# Side-chain changes at an antibody interface with a DUF1488 family protein

The site considered here, on a DUF1488 family protein from Rhizorhabdus wittichii, is largely helical and mixes hydrophobic side chains with charged ones. A binder must cover the nonpolar surface without stripping nearby charges of water and leaving them unpaired. All structures, and the effect of every mutation, are inferred by computation rather than measured.

Target sequence: MNHRPAGGIEIFPATAGWATDEDGIRVQGRSAEGPFTVLITRAGLAALVGRDRCELSAPMAWTLFERFSAKIAALIEREHAARPASSIRIDYADVERVG

Starting antibody Fv: VH: EVKLEESGGGLVQPGGSMKLSCAASGFSRIFLEIDWVRQSPEKGLEWVAEILRLLLGDAIHYAESVKGRFTVSRDDSKSSVYLQMNSLRAEDTGIYYCSGWTEPYWGQGTLVTVSA VL: QVVLTQSPGIMSASPGEKVTITCSASSSVLRVYWFQQKPGTSPKLWIYSGNILASGVPARFRGSGSGTSYSLTISRMEAEDAATYYCQQHSEDAFTFGGGTKLEIK

Co-folded model of the target and the binder:
Amino acid sequence: MNHRPAGGIEIFPATAGWATDEDGIRVQGRSAEGPFTVLITRAGLAALVGRDRCELSAPMAWTLFERFSAKIAALIEREHAARPASSIRIDYADVERVG
Amino acid sequence: EVKLEESGGGLVQPGGSMKLSCAASGFSRIFLEIDWVRQSPEKGLEWVAEILRLLLGDAIHYAESVKGRFTVSRDDSKSSVYLQMNSLRAEDTGIYYCSGWTEPYWGQGTLVTVSA
Amino acid sequence: QVVLTQSPGIMSASPGEKVTITCSASSSVLRVYWFQQKPGTSPKLWIYSGNILASGVPARFRGSGSGTSYSLTISRMEAEDAATYYCQQHSEDAFTFGGGTKLEIK
């Protein structure tokens, strides 16, 4: 807890890679229950900045992922808490639901 | 179709002030991610400041070399971002670009010369 | 803030030569981006997220590295590759550029 983000999860940005078949960034995390993976789609990242799902280029998606890691970690934590799983997908609708 | 256009540059004395404008046309949402980048022969490209609209509010950040002297703002009604530069120094001389930090969203630049 | 130091500042290469440009960070960064700029034009994104080539960039270019040490490599120099190359990093509170490497054709 003392060195973890609020909510008891930790995200490892250095593990992030592009998932071509799912059009997004896949990254590894860890919770008290163990390791998990997260796929954040390009459309999900677009929603985070208030863009339509088709406006975000891949370089811009990487920039947002890298620059706003704290906000992304908070989103991942919320989704992990709502749907605990070893593999989590965050898409446009998931981000828009938070509003 | 998306276009960024910088303006407001010119000659100014050390200690003076100047306001640069970055006007966006095409898609109004493009200026959600605007950076100011300057270029000089001595330093090359140097990031200056950003204003980025996020779902949870704006992110505004400055390079250490300009903190306290420069202010970024925007006016959505004019699809414009501004850079207010105060207490200008000779080392602030350069071409100032506004950029969406990916192609094709770089402007052509506006020259600022700070000279006695 | 992270300082990026590029080496060399200026270099020349003959057609067909392998070129390596380095970018060192003052502290560990996740990835670097590379920009190409020719005189009289705005910079162009060349390599993003460490090793992904931007659209239209020839396959002879490669990005590599991790932590504090990154490089851009051209496997075989072409005349059109003569330009200034900048590395860039993104952090939560800043973008920073390296000082640039001017690459000239012999």

Binder residues carry the prefix H: (heavy chain) or L: (light chain), and target residues carry none. Numbering runs sequentially along each chain.

## Round 1. H:L54I

The H:L54I variant is predicted to bind about as strongly as the starting design. In CDR-H2, leucine lies against V49 and F68, whereas isoleucine keeps only F68. The salt bridge from H:R29 to E55 also disappears, at no evident cost. Leucine stays.

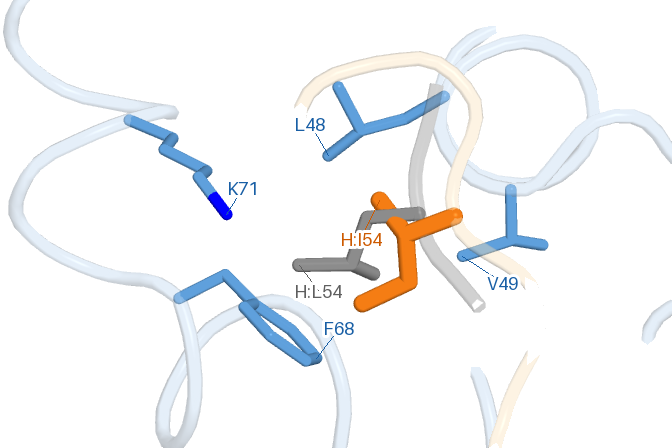
H:L54I near L48, V49, F68 and K71, with the old side chain gray, the new one orange and target residues blue. Only one of the repeated predictions is pictured each time, with dashes for its possible hydrogen bonds; the text counts only contacts that most of the models share.

## Round 2. L:A94R

L:A94R leaves predicted binding unchanged. Alanine and arginine alike only graze R67 from CDR-L3, so the added charge probably lies too far out to matter. The H:R29 salt bridge is again lost, and alanine stays.

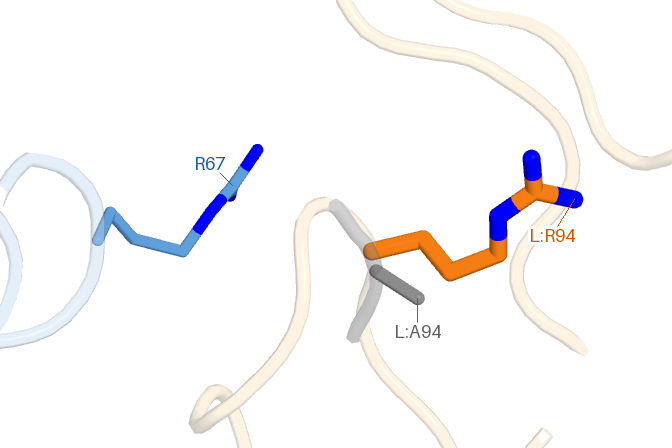
L:A94R beside target R67.

## Round 3. L:E92D

With L:E92D, computed affinity stays where it was. The backbone hydrogen bond from this CDR-L3 residue to R67 gives way to glancing contact with E66 through S69. Elsewhere, H:W101 gains F68, while H:E33 leaves M60 and the H:R29 salt bridge opens. These shifts may offset one another, and glutamate is retained.

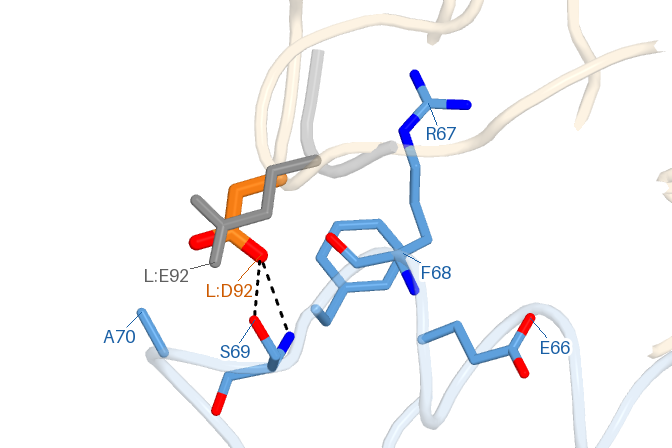
L:E92D alongside E66, R67, F68, S69 and A70.

## Round 4. L:Y48Q

The predicted effect of L:Y48Q is weaker engagement. This framework tyrosine rests against A58, P59 and W62, and the glutamine variant cannot be placed reliably on the target. A flexible amide is probably a poor substitute for a flat ring against proline and tryptophan. Tyrosine stays.

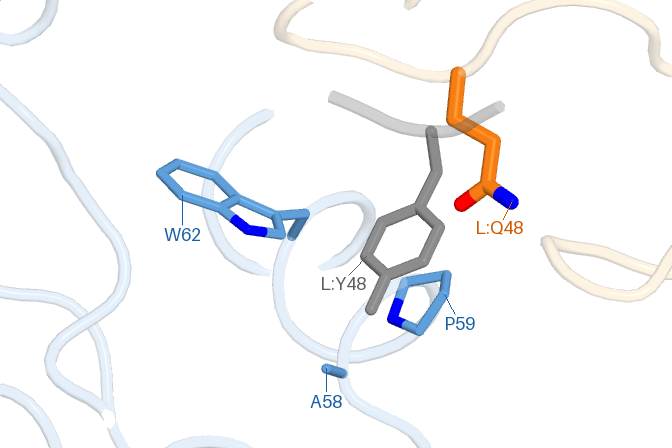
L:Y48Q with A58, P59 and W62.

## Round 5. L:S49M

The outcome of L:S49M is a loss of modelled binding. The CDR-L2 serine sits against W62, while methionine yields no dependable arrangement of the complex. The longer side chain may not fit there, and serine is kept.

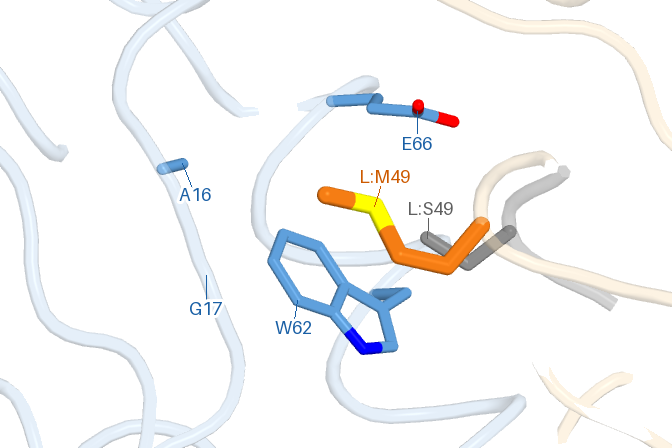
L:S49M near A16, G17, W62 and E66.

## Round 6. L:Y48E

The L:Y48E variant is predicted to be a weaker binder than the starting design, and its position on the target is uncertain. Like glutamine, glutamate removes the ring that covers A58, P59 and W62. Since the neutral amide also loses ground, the missing ring is a likelier cause than charge alone. The mutation is dropped.

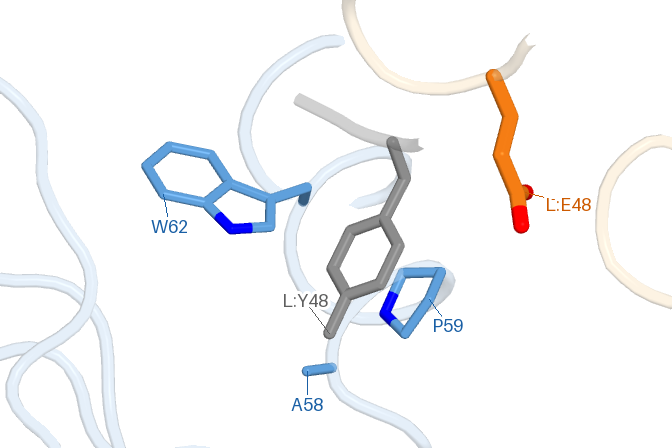
L:Y48E with A58, P59 and W62.

## Round 7. H:E33F

H:E33F strengthens predicted binding. The CDR-H1 glutamate forms a salt bridge with R51 and touches M60. Phenylalanine gives up the ion pair and nestles among V49, M60 and L64. Covering this nonpolar patch appears to be worth more than the salt bridge, plausibly because it avoids burying a carboxylate. This variant becomes the best design so far.

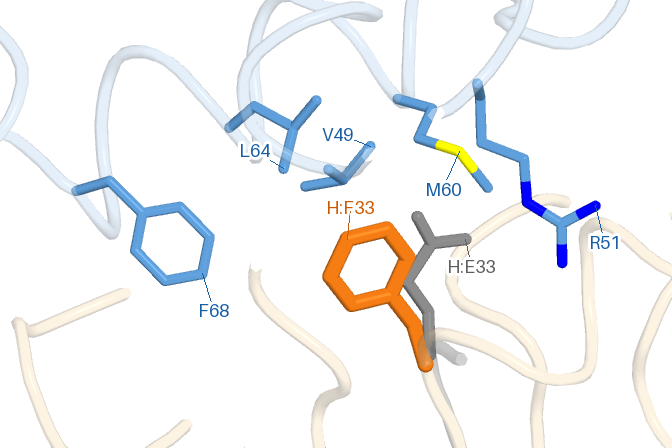
H:E33F among V49, R51, M60, L64 and F68.

## Round 8. H:T102L

With H:T102L added to H:E33F, expected affinity holds steady. In CDR-H3, threonine contacts M60 and leucine contacts P59 instead, apparently an even exchange of nonpolar surface. Threonine stays.

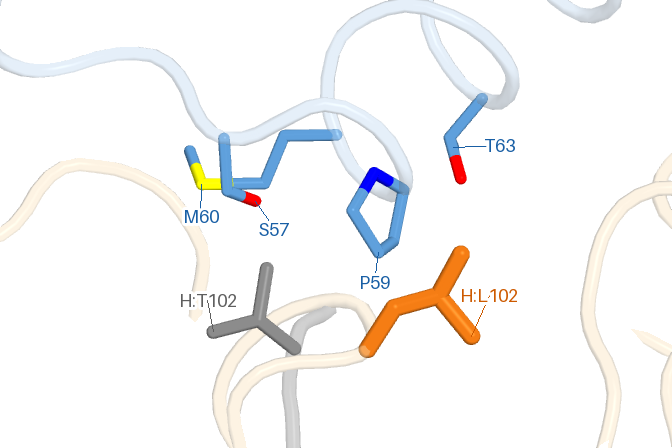
H:T102L near S57, P59, M60 and T63.

## Round 9. H:L54H

Modelled engagement with H:L54H is comparable to that of the best design so far. Leucine now touches only F68, and histidine reaches both V49 and F68. As with isoleucine, contact with F68 persists, and the presence or absence of V49 seems to matter little. Leucine is retained.

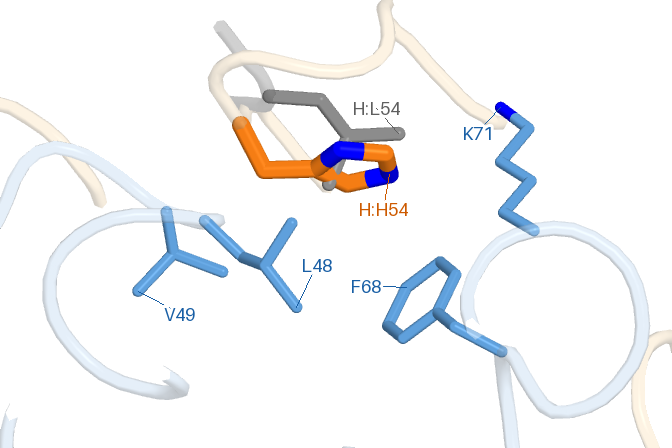
H:L54H near L48, V49, F68 and K71.

## Round 10. L:A94E

L:A94E brings no change in predicted binding. Glutamate skims R67 without forming a salt bridge, although nearby L:E92 gains contact with R67 and a hydrogen bond to the A70 backbone. Neither charge makes a difference here, which suggests a peripheral position. Alanine stays.

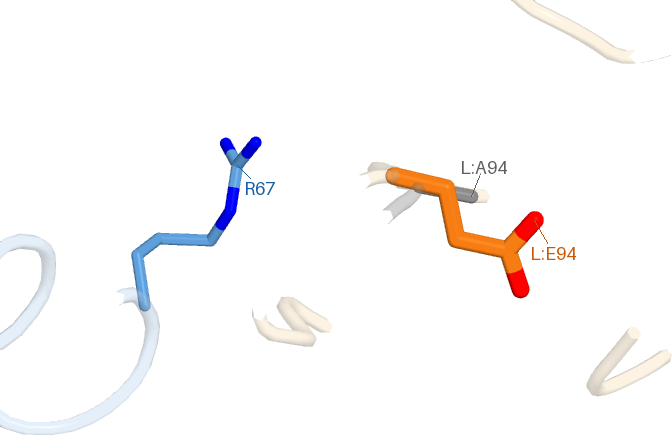
L:A94E beside target R67.

## Round 11. L:R31E

The L:R31E variant is predicted to bind far more weakly than the best design so far. The CDR-L1 arginine donates a hydrogen bond to the A16 backbone, lies against W62 and pairs with E66. No reliable complex emerges with glutamate, which cannot donate that bond and would probably repel E66. Arginine is kept.

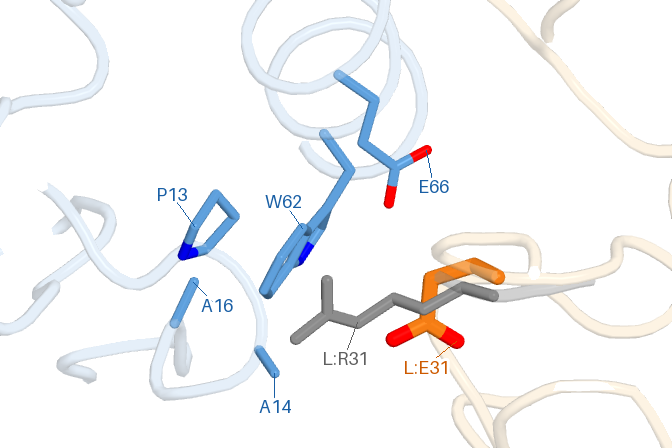
L:R31E laid onto the earlier design's pose, with P13, A14, A16, W62 and E66.

## Round 12. H:L55R

H:L55R improves predicted binding. The CDR-H2 leucine touches G50 and shares a main-chain hydrogen bond with L48. Arginine instead hydrogen-bonds to the A47 backbone and to target Y92, which its length and polar tip may help it reach. The gain could be partly indirect, since H:T102 also acquires a hydrogen bond to T63, H:E103 meets M60 and L:E92 settles against R67. The mutation is carried forward with H:E33F.

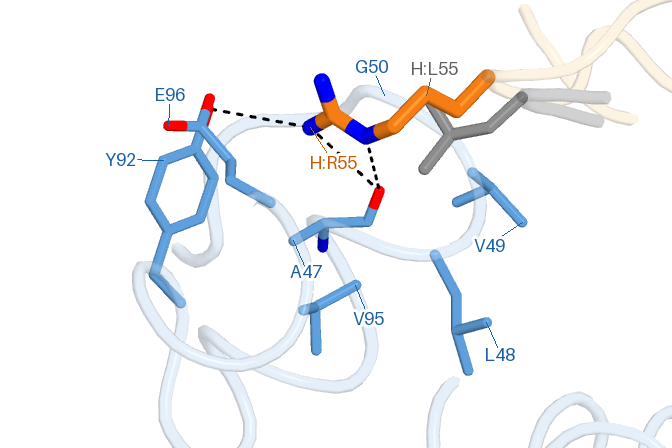
H:L55R near target A47, L48, V49, G50, Y92, V95 and E96.

## Round 13. H:S28N/H:F33H/L:R31E

With H:S28N/H:F33H/L:R31E, computed affinity falls sharply, and the binder has no trustworthy placement. Beforehand, H:S28 in CDR-H1 hydrogen-bonds to E55, H:F33 covers V49, M60 and L64, and L:R31 engages P13, A16, W62 and E66. Given round 11, the charge reversal could suffice to explain the loss, so the heavy-chain mutations cannot be judged. None is kept.

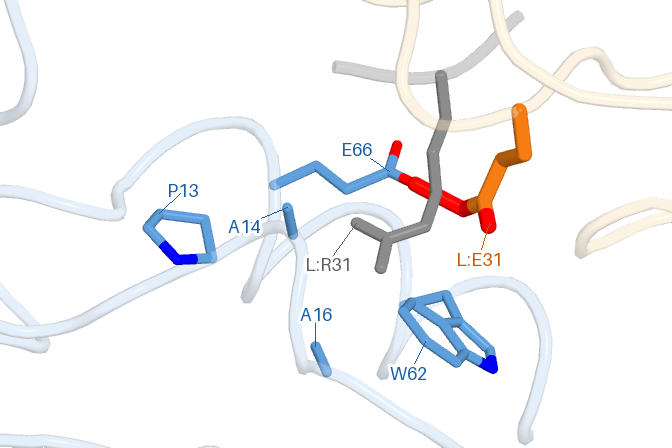
L:R31E near P13, A14, A16, W62 and E66.

## Round 14. H:L54I/H:T102F/L:R31F

Predicted engagement with H:L54I/H:T102F/L:R31F is greatly reduced, and the binder shifts on the target. H:I54 keeps F68 and exchanges V49 for L48 and K71. H:F102 trades the hydrogen bond to T63 for contact with R51, L56, M60 and L64. L:F31 retains W62 but loses the E66 salt bridge and the bonds to the P13 and A16 backbone.

Elsewhere, H:F33 leaves M60 and H:E103 loses its bond to S57. Removing the arginine is a plausible cause, consistent with round 11, but the bulky H:F102 may contribute. All three mutations are discarded.

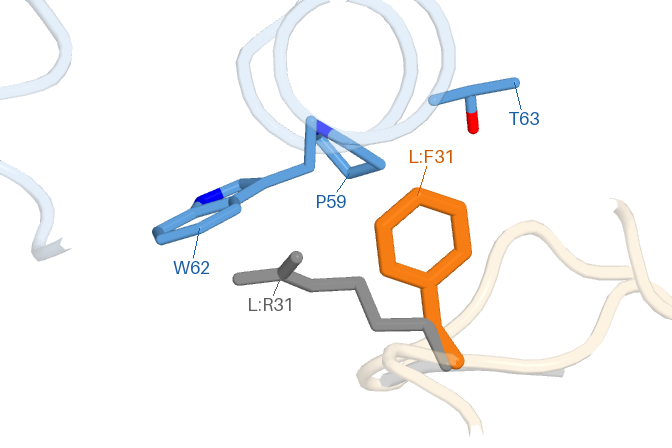
L:R31F with P59, W62 and T63, the old binder laid onto the new pose.

## Round 15. H:L52I/H:W101D/L:L30N

The outcome of H:L52I/H:W101D/L:L30N is an improvement in modelled binding. In CDR-H2, isoleucine sits against F68, which leucine only brushes. In CDR-H3, aspartate keeps M60 but gives up the tryptophan's contacts with T63, L64 and F68. In CDR-L1, asparagine contacts P13 and A14, just as leucine does.

Nearby, H:L32 gains M60 and L64, H:F33 exchanges V49 for T63, and H:T102 loses its bond to T63. Removing the large indole may let CDR-H1 settle onto the helix, but no mutation can be credited alone. All three are carried forward.

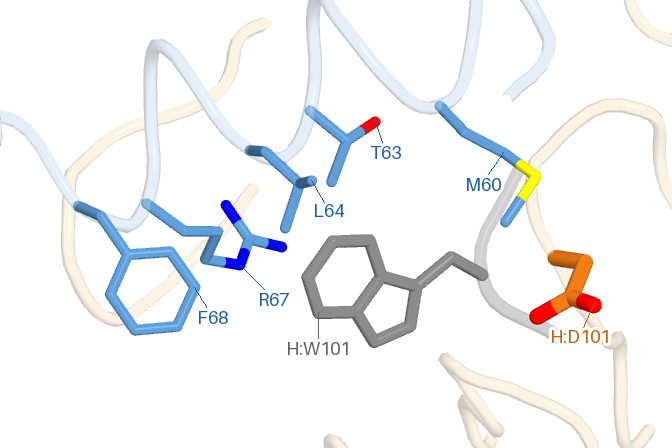
H:W101D near M60, T63, L64, R67 and F68.

## Round 16. L:S49F

The L:S49F variant is predicted to be a much weaker binder than the best design so far. Phenylalanine keeps serine's contact with W62 and adds A16 and G17, and new hydrogen bonds form elsewhere to R51, E66 and R67. These added contacts do not explain the loss. Together with the methionine result, it suggests that bulk is poorly accommodated here. Serine stays.

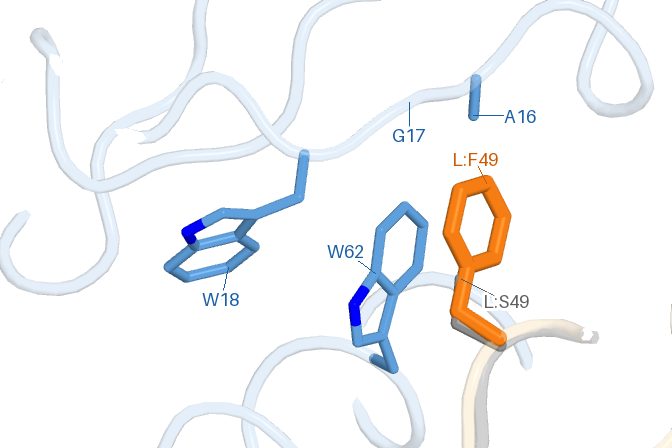
L:S49F near A16, G17, W18 and W62.

## Final design

The best design overall comes from round 15 and carries H:E33F/H:L52I/H:L55R/H:W101D/L:L30N. It is predicted to bind far better than the starting design, with moderate confidence in the modelled interface.

Final sequence: VH: EVKLEESGGGLVQPGGSMKLSCAASGFSRIFLFIDWVRQSPEKGLEWVAEIIRLRLGDAIHYAESVKGRFTVSRDDSKSSVYLQMNSLRAEDTGIYYCSGDTEPYWGQGTLVTVSA VL: QVVLTQSPGIMSASPGEKVTITCSASSSVNRVYWFQQKPGTSPKLWIYSGNILASGVPARFRGSGSGTSYSLTISRMEAEDAATYYCQQHSEDAFTFGGGTKLEIK

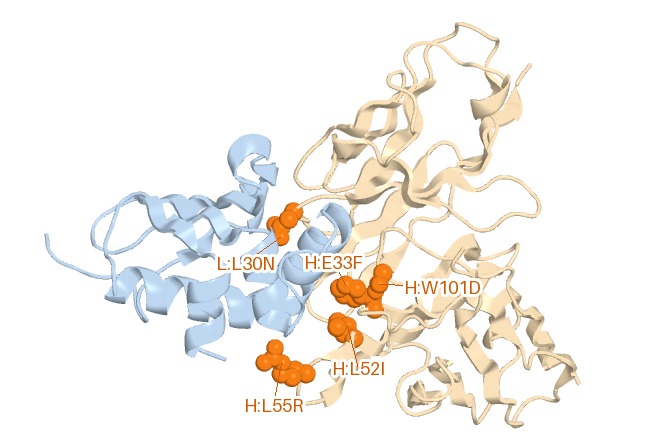
The whole final complex, with the target pale blue, the binder pale orange and side chains that differ from the start as orange spheres.

## What the predictions favor at this site

The interface centers on the helical stretch from A58 to A70. On the light chain, the predictions favor an aromatic ring at L:48 over A58, P59 and W62, a small residue at L:49 beside W62, and arginine at L:31 to pair with E66 and bond to the backbone near P13. Target R67 is held by a salt bridge from H:E50 and by CDR-L3.

On the heavy chain, they favor phenylalanine over glutamate at H:33, where it joins H:L32 in covering M60 and L64, while H:I52 and H:L54 cover F68. Arginine is preferred to leucine at H:55, although its hydrogen bonds are not evident in the final complex. H:D101, H:I52 and L:N30 are supported only as a set. H:54 and L:94 tolerate the single substitutions tried.

The predictions argue against glutamine or glutamate at L:48, bulk at L:49 and an acidic residue at L:31. Added contacts alone do not signal better predicted binding.